# Mutations in a nanobody directed at a DUF3006 domain-containing protein

The target is a DUF3006 domain-containing protein from the Parcubacteria group.

Target sequence: MMYKKAVLDRFEEPYAILCFEDGQTMRIHRDDLPPGTDAGMAFAIRITREEDTEKSNQELAEALLHEIFNKNDTVS

Starting nanobody (both chains numbered sequentially): QVQLVESGGGLVRTGGSLRLSCAASGSISDRYPMKWYRQAPGLQREWIATIMSRGRVLYASSVEGRFTGSRENEETVYLYLNNLEPEDTAVYYCEVEIGADFRSYWGQGTQVTVSS

Computed backbone of the complex, before any changes:
Amino acid sequence: MMYKKAVLDRFEEPYAILCFEDGQTMRIHRDDLPPGTDAGMAFAIRITREEDTEKSNQELAEALLHEIFNKNDTVS
Amino acid sequence: QVQLVESGGGLVRTGGSLRLSCAASGSISDRYPMKWYRQAPGLQREWIATIMSRGRVLYASSVEGRFTGSRENEETVYLYLNNLEPEDTAVYYCEVEIGADFRSYWGQGTQVTVSS
């Protein structure tokens, strides 16, 4: 999955205006951006379906559990 | 009233250079990102650069390193075209999006022709 780079152009309260490297522009509420965000900062933006986000979290959780069980299996 | 006027196009040989200008009514050019597009005959309009309201410039990969955008005053942005190739032949347009609905305003375009 490729990230799209965007740069914050300006604030039009309560929104930030982002410019993309394909000519697109996006408005996003400033509270949805990291604290300390200012004009000129760059962002990596990825749009993911909600179901894919949960699947990735489940896959990570399963990997962690599998590692824990494997470590505990060394008891004779 | 939002008005955009492009100028500076012309005929130039391969390897040559041109400076395009986009004059915007009022102080629009230093309050909003100003975008450059081009359209060759029979092709879709292509975004090539955005001159952000504070002066940073974003480029399409097809022109990066050869074209330079700048804002040099409150009313005008420029696009410097260097190392021009015949494939750069197109009508060049500037565009701005204003208001909460991002309404687009376009100039009339300026023709750039690059001869072999």

All structures and binding effects are computed rather than measured, and may be mistaken.

## The CDR1 and CDR2 surface

The first mutant carries Y59L in CDR2, and its predicted binding is on par with that of the starting nanobody, which remains the reference. Neither can be placed reliably on the target, so exchanging the aromatic ring for leucine has no interpretable effect on contacts.

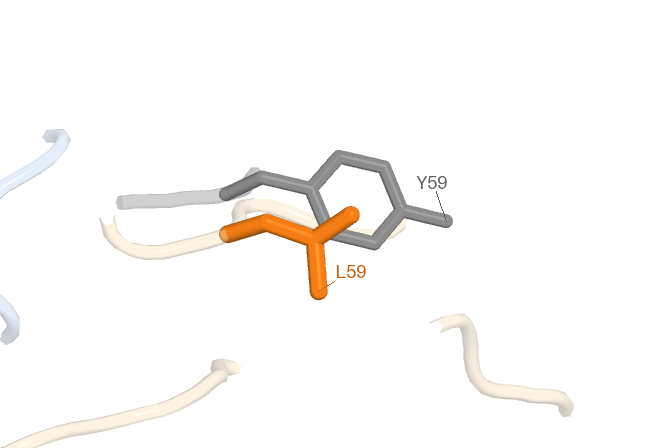
Y59L, with no target residue near enough to draw; close-ups show old side chains in gray, new ones in orange and target residues in blue. Throughout, dashed lines are the polar contacts of just the one model drawn; only those that persist from model to model count as bonds in the text.

The model says that K35G in CDR1, with T50Y and L58F in CDR2, weakens the interface. The mutant loses a charged side chain and gains two rings, but its placement stays uncertain and no single mutation can be blamed.

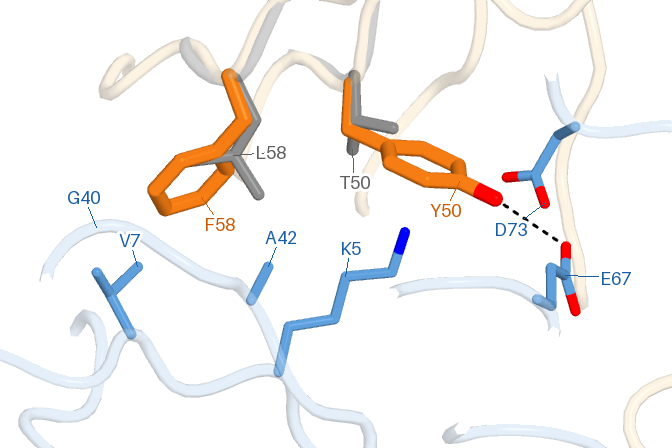
L58F and T50Y, with the old binder laid onto the new pose, near target Lys5, Val7, Gly40 and Ala42.

With R31D, the nanobody is expected to grip the target less well. This reverses a charge in CDR1, but there is no dependable binding mode to explain the loss.

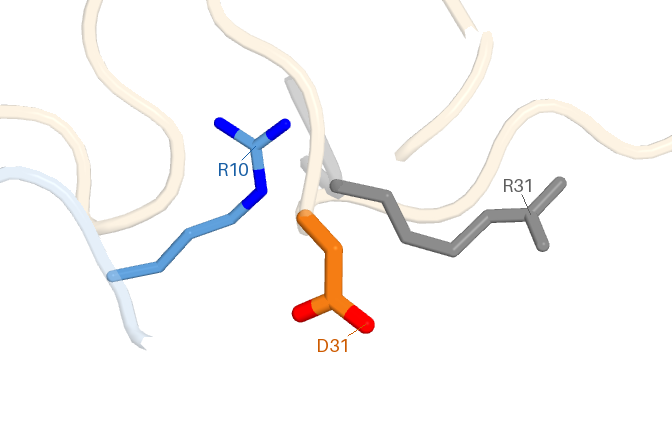
R31D with target Arg10.

For Y32M, L58F and E97I together, the predicted result is poorer binding. Each CDR receives a nonpolar replacement, yet the complex remains poorly defined.

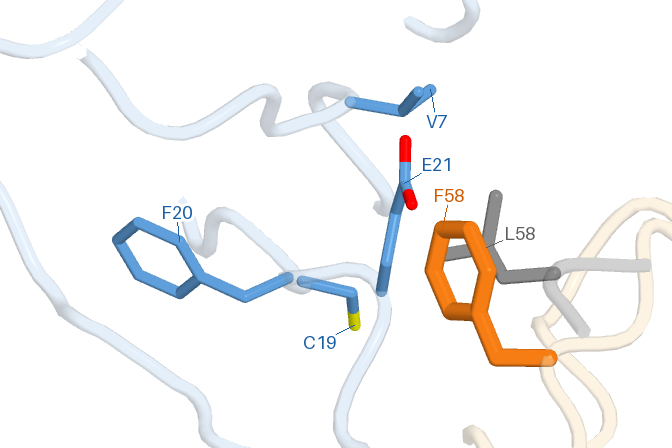
L58F with target Val7, Cys19, Phe20 and Glu21.

The next mutant combines Y32S and R56F, and its modelled binding matches that of the reference. Removing a ring from CDR1 and adding one to CDR2 still leaves the orientation unresolved. No mutation so far is kept.

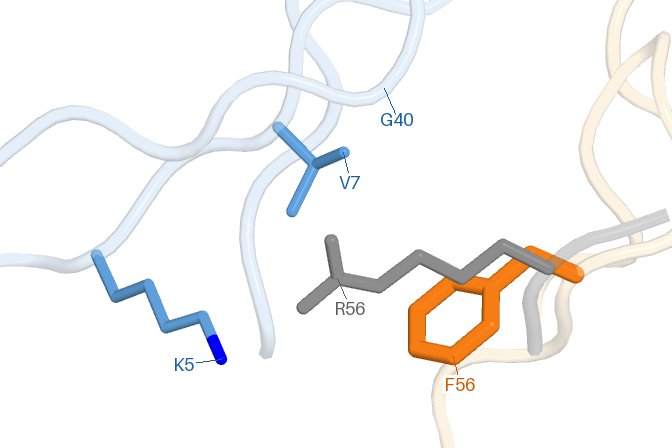
R56F with target Lys5, Val7 and Gly40.

## CDR2 and CDR3 opposite the target's strands

According to the model, A100R in CDR3 strengthens the interface, and this mutant becomes the reference. A credible pose now appears, in which the backbone of binder Arg100 hydrogen-bonds to target Arg27. Alanine has the same backbone groups, so this bond alone does not explain why arginine helps.

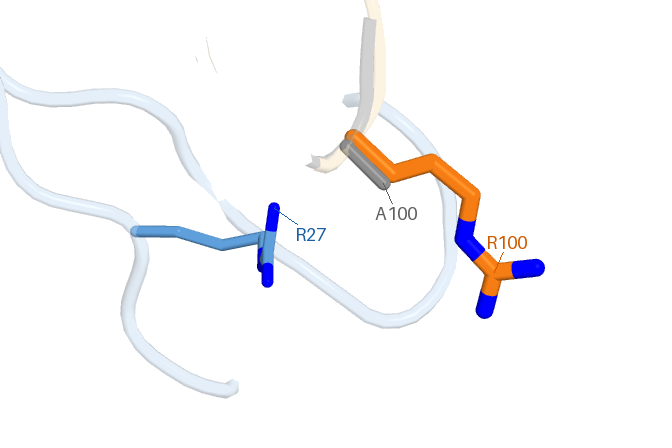
A100R with target Arg27.

With M52L in CDR2, the predicted grip is about the same. Leucine, a hydrophobic residue of similar size, rests against target Val7, Asp9 and Cys19 just as methionine does. Binder Phe102 loses contact with target Met26, and the reference is unchanged.

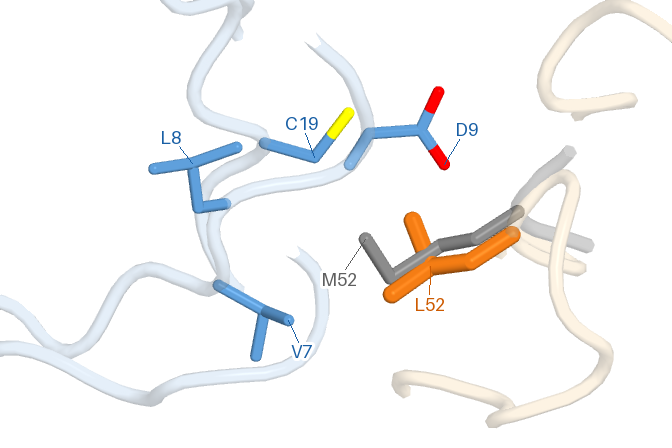
M52L with target Val7, Leu8, Asp9 and Cys19.

The computed outcome for T50V with M52I is far poorer binding. In the reference, binder Thr50 grazes target Cys19 and Gly23, and Met52 covers the patch around target Val7; the mutant has no reliable pose. Isoleucine branches closer to the backbone than leucine or methionine and may fit that patch badly, although the loss of the threonine hydroxyl could also be responsible.

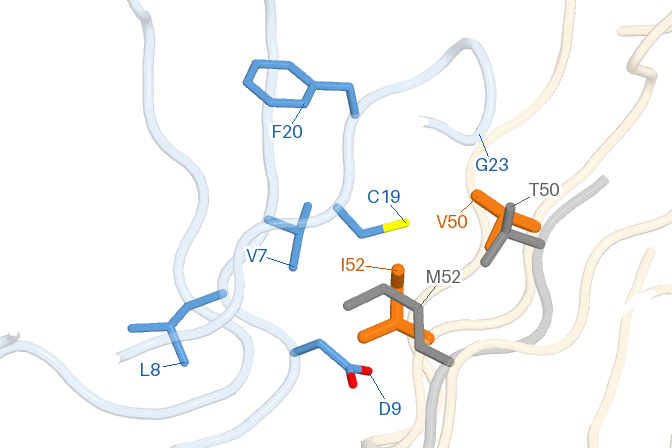
M52I and T50V with target Val7, Asp9, Cys19 and Gly23.

The mutant bearing L58V and F102M is predicted to bind more weakly than the reference. Binder Leu58 lies against target Cys19, while Phe102 in CDR3 spans target Ile17, Thr25, Met26 and Arg27. The shorter valine and more flexible methionine may cover these surfaces less well, but the pose becomes uncertain and their effects cannot be separated.

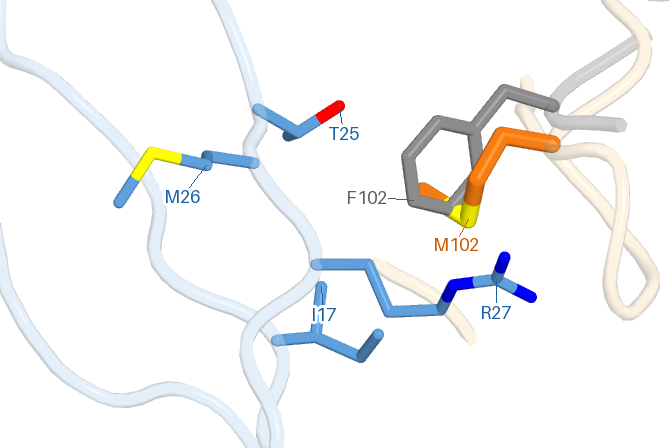
F102M with target Ile17, Thr25, Met26 and Arg27.

The model indicates that M52L with S53A greatly weakens the interface. In the reference, binder Ser53 hydrogen-bonds to target Asp9 through both backbone and side chain, whereas the mutant cannot be placed with confidence. Since M52L alone is tolerated, the likely cause is removal of the serine hydroxyl, a good partner for a carboxylate. The A100R mutant remains the reference.

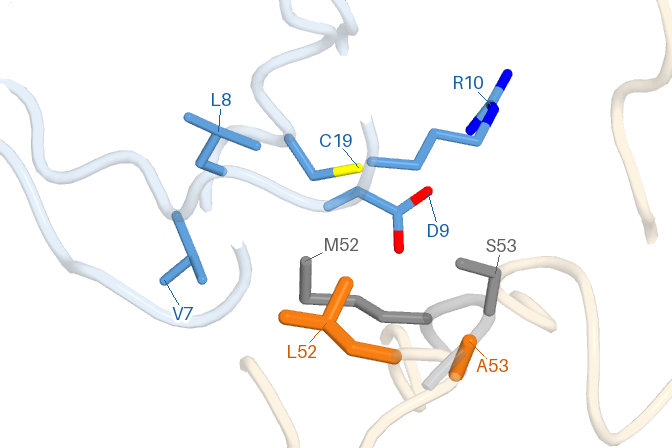
M52L and S53A with target Val7, Asp9, Arg10 and Cys19.

## CDR1 and CDR3 around target Asp9 and Arg10

With Y32R and M52L, the nanobody is predicted to grip the target better, and both mutations enter the reference. Binder Tyr32 leans on target Arg10; its replacement forms a salt bridge with target Glu12, which apparently outweighs the nearby like charge of Arg10. Leu52 preserves the methionine's contacts, while binder Arg56 no longer packs against target Val7. Because M52L alone is neutral, Y32R probably supplies the gain.

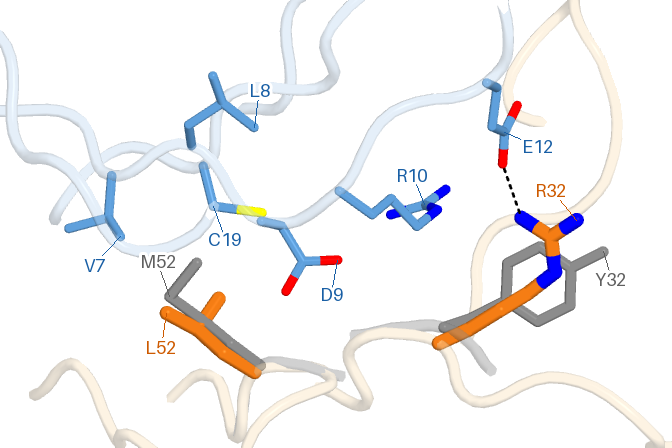
M52L and Y32R with target Val7, Asp9, Arg10, Glu12 and Cys19.

For P33A in CDR1, the prediction is poorer binding, and the reference stands. Proline's ring sits against target Asp9 and Cys19. Alanine gives up this packing but has a free backbone amide and hydrogen-bonds to Asp9. Binder Arg32 and Arg56 also gain packing against target Arg10 and Val7, respectively. In this background, the new contacts seem not to repay the loss of the rigid ring.

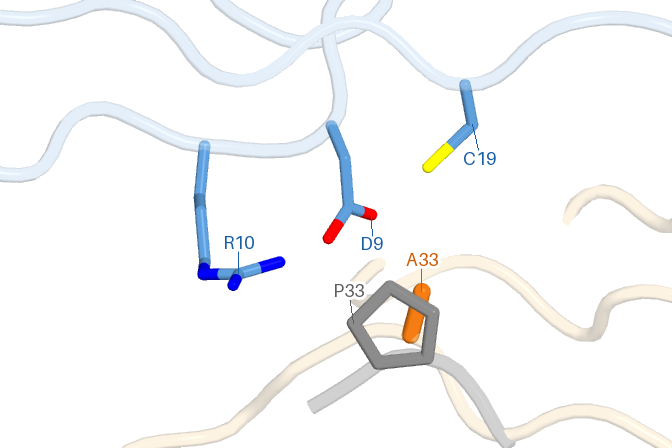
P33A with target Asp9, Arg10 and Cys19.

The next mutant carries R32Y, P33F and T50Y, and its computed binding is far weaker than that of the reference. The reversion removes the arginine that pairs with target Glu12, and large rings replace small residues facing target Asp9, Cys19 and Gly23. Lost charge pairing and crowding are both plausible causes, but no trustworthy pose remains to distinguish them.

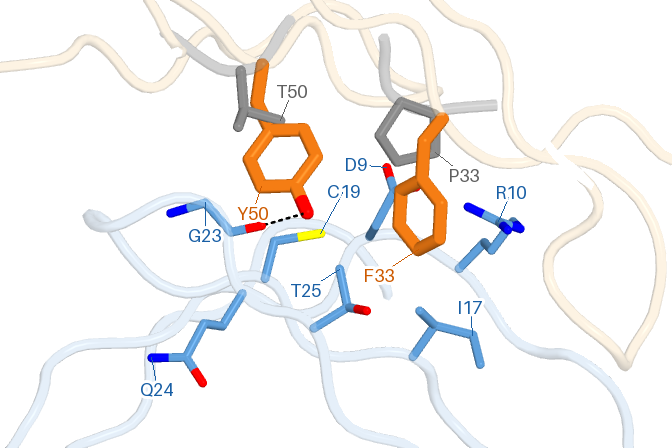
P33F and T50Y with target Asp9, Arg10, Ile17, Cys19, Gly23 and Thr25.

In the model, P33A, D101N and F102L together strengthen the interface, and this mutant becomes the reference. Binder Ala33 again trades packing for a backbone hydrogen bond to target Asp9, and Arg32 gains packing against target Arg10. In CDR3, Asn101 only brushes target Arg27, as aspartate does. Leu102 lightly touches target Arg10, Ile17, Thr25 and Arg27, where phenylalanine packs more extensively. As P33A alone is unfavorable, the gain seems to require one or both CDR3 mutations, though the contacts do not show why.

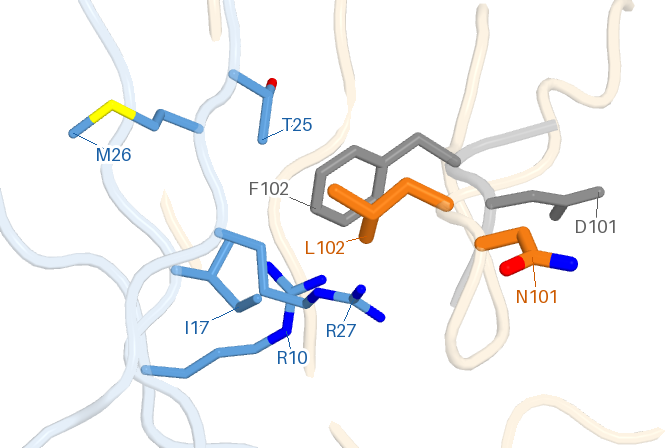
F102L and D101N with target Arg10, Ile17, Thr25, Met26 and Arg27.

## The margins of the interface

With R54L and R56E in CDR2, the modelled grip improves, and both mutations are retained. Binder Leu54 keeps the arginine's contact with target Ala39, a small nonpolar partner suited to leucine. Arg56 only skims target Val7, Glu21 and Gly40, whereas Glu56 forms a salt bridge with target Lys5. Better charge matching is a reasonable explanation, although neither mutation is tested alone.

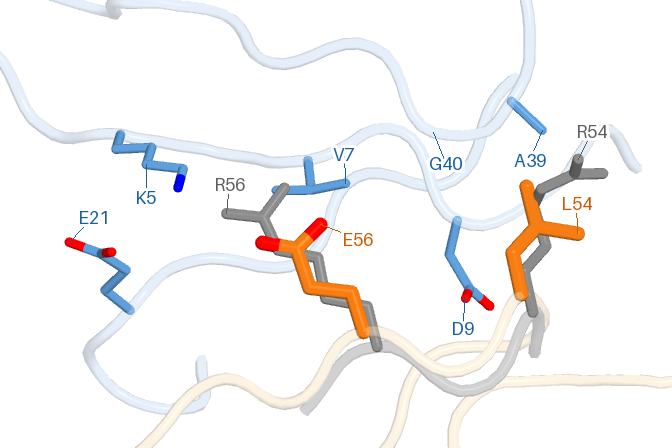
R56E and R54L with target Lys5, Val7, Asp9, Glu21, Ala39 and Gly40.

For D30G in CDR1, the expected result is improved binding, and the mutation joins the reference. Neither aspartate nor glycine contacts the target consistently. Elsewhere, binder Ser53 gains a hydrogen bond to the backbone of target Asp9, and binder Arg100 bonds to the backbone of target Glu13 and lies against Tyr15. The benefit therefore appears indirect, perhaps arising from greater loop freedom or removal of a negative charge.

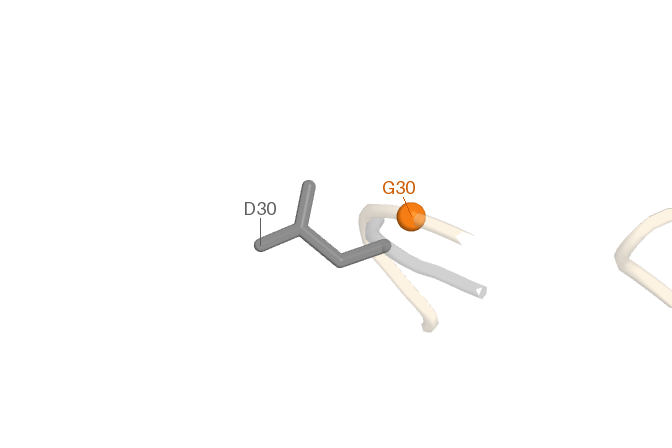
D30G, with no target residue near enough to draw.

The mutant with L102Q in CDR3 has weaker predicted binding than the reference and is not kept. Leucine, by now settled against target Ile17 and Thr25, gives way to a glutamine that hydrogen-bonds to target Arg10 and Glu12. The Ser53 and Arg100 contacts gained with D30G disappear. The new polar bonds apparently fail to compensate for these losses and for the missing nonpolar packing.

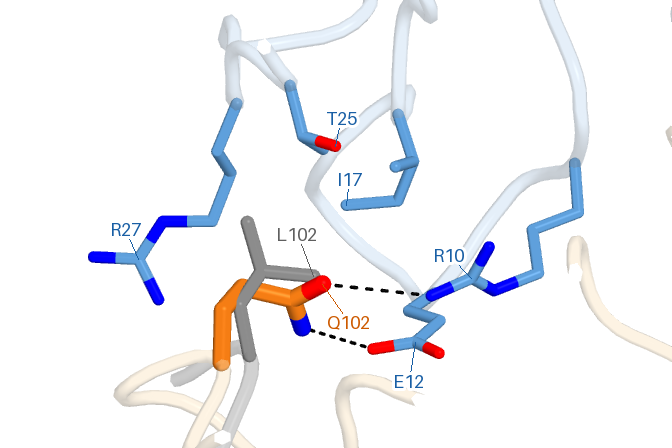
L102Q with target Arg10, Glu12, Ile17, Thr25 and Arg27.

## The whole interface

The best design carries D30G, Y32R, P33A, M52L, R54L, R56E, A100R, D101N and F102L. It is predicted to bind far better than the starting nanobody, with moderate confidence in the modelled interface.

Final sequence: QVQLVESGGGLVRTGGSLRLSCAASGSISGRRAMKWYRQAPGLQREWIATILSLGEVLYASSVEGRFTGSRENEETVYLYLNNLEPEDTAVYYCEVEIGRNLRSYWGQGTQVTVSS

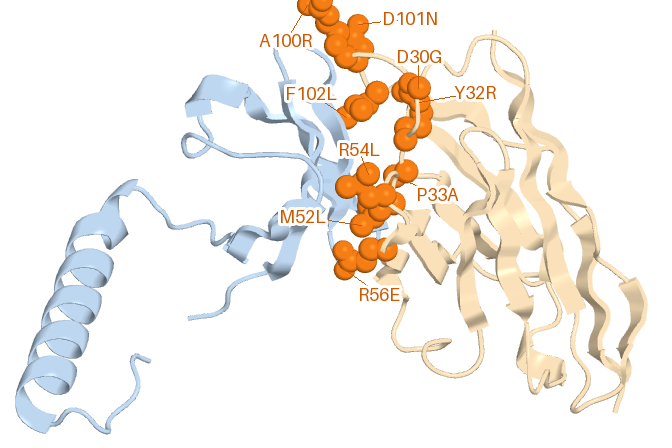
The final complex, with the target in pale blue, the binder in pale orange and side chains that differ from the start as orange spheres.

The predictions favor a binder that covers the target's strands with medium-sized hydrophobic side chains. Leucine or methionine at binder position 52 suits target Val7 and Cys19, while Leu58 meets target Cys19 and Glu21, Leu102 meets Ile17 and Thr25, and Leu54 reaches the loop at Ala39. Framework Trp47 lies along target residues Glu21 to Gly23.

Around this packing, the models favor matched polar partners: serine at binder position 53 for target Asp9, arginine at 32 for target Glu12, and glutamate at 56 for target Lys5. Binder Arg100 engages target Glu13, Tyr15 and Arg27, and Asn101 also bonds to Arg27 in the final model. Binder Lys35 and Glu97 both hydrogen-bond to target Thr25. Glycine at binder position 30 appears to help from outside the contact surface.

The predictions argue against removing the Ser53 hydroxyl, placing glutamine at 102, or introducing Ala33 without the accompanying CDR3 mutations. Large rings at 33 and 50, valine at 50, isoleucine at 52, and valine or phenylalanine at 58 also merit caution, although each appears only in unfavorable combinations. An added hydrogen bond does not by itself improve predicted binding, particularly when it replaces packing against the target's strands.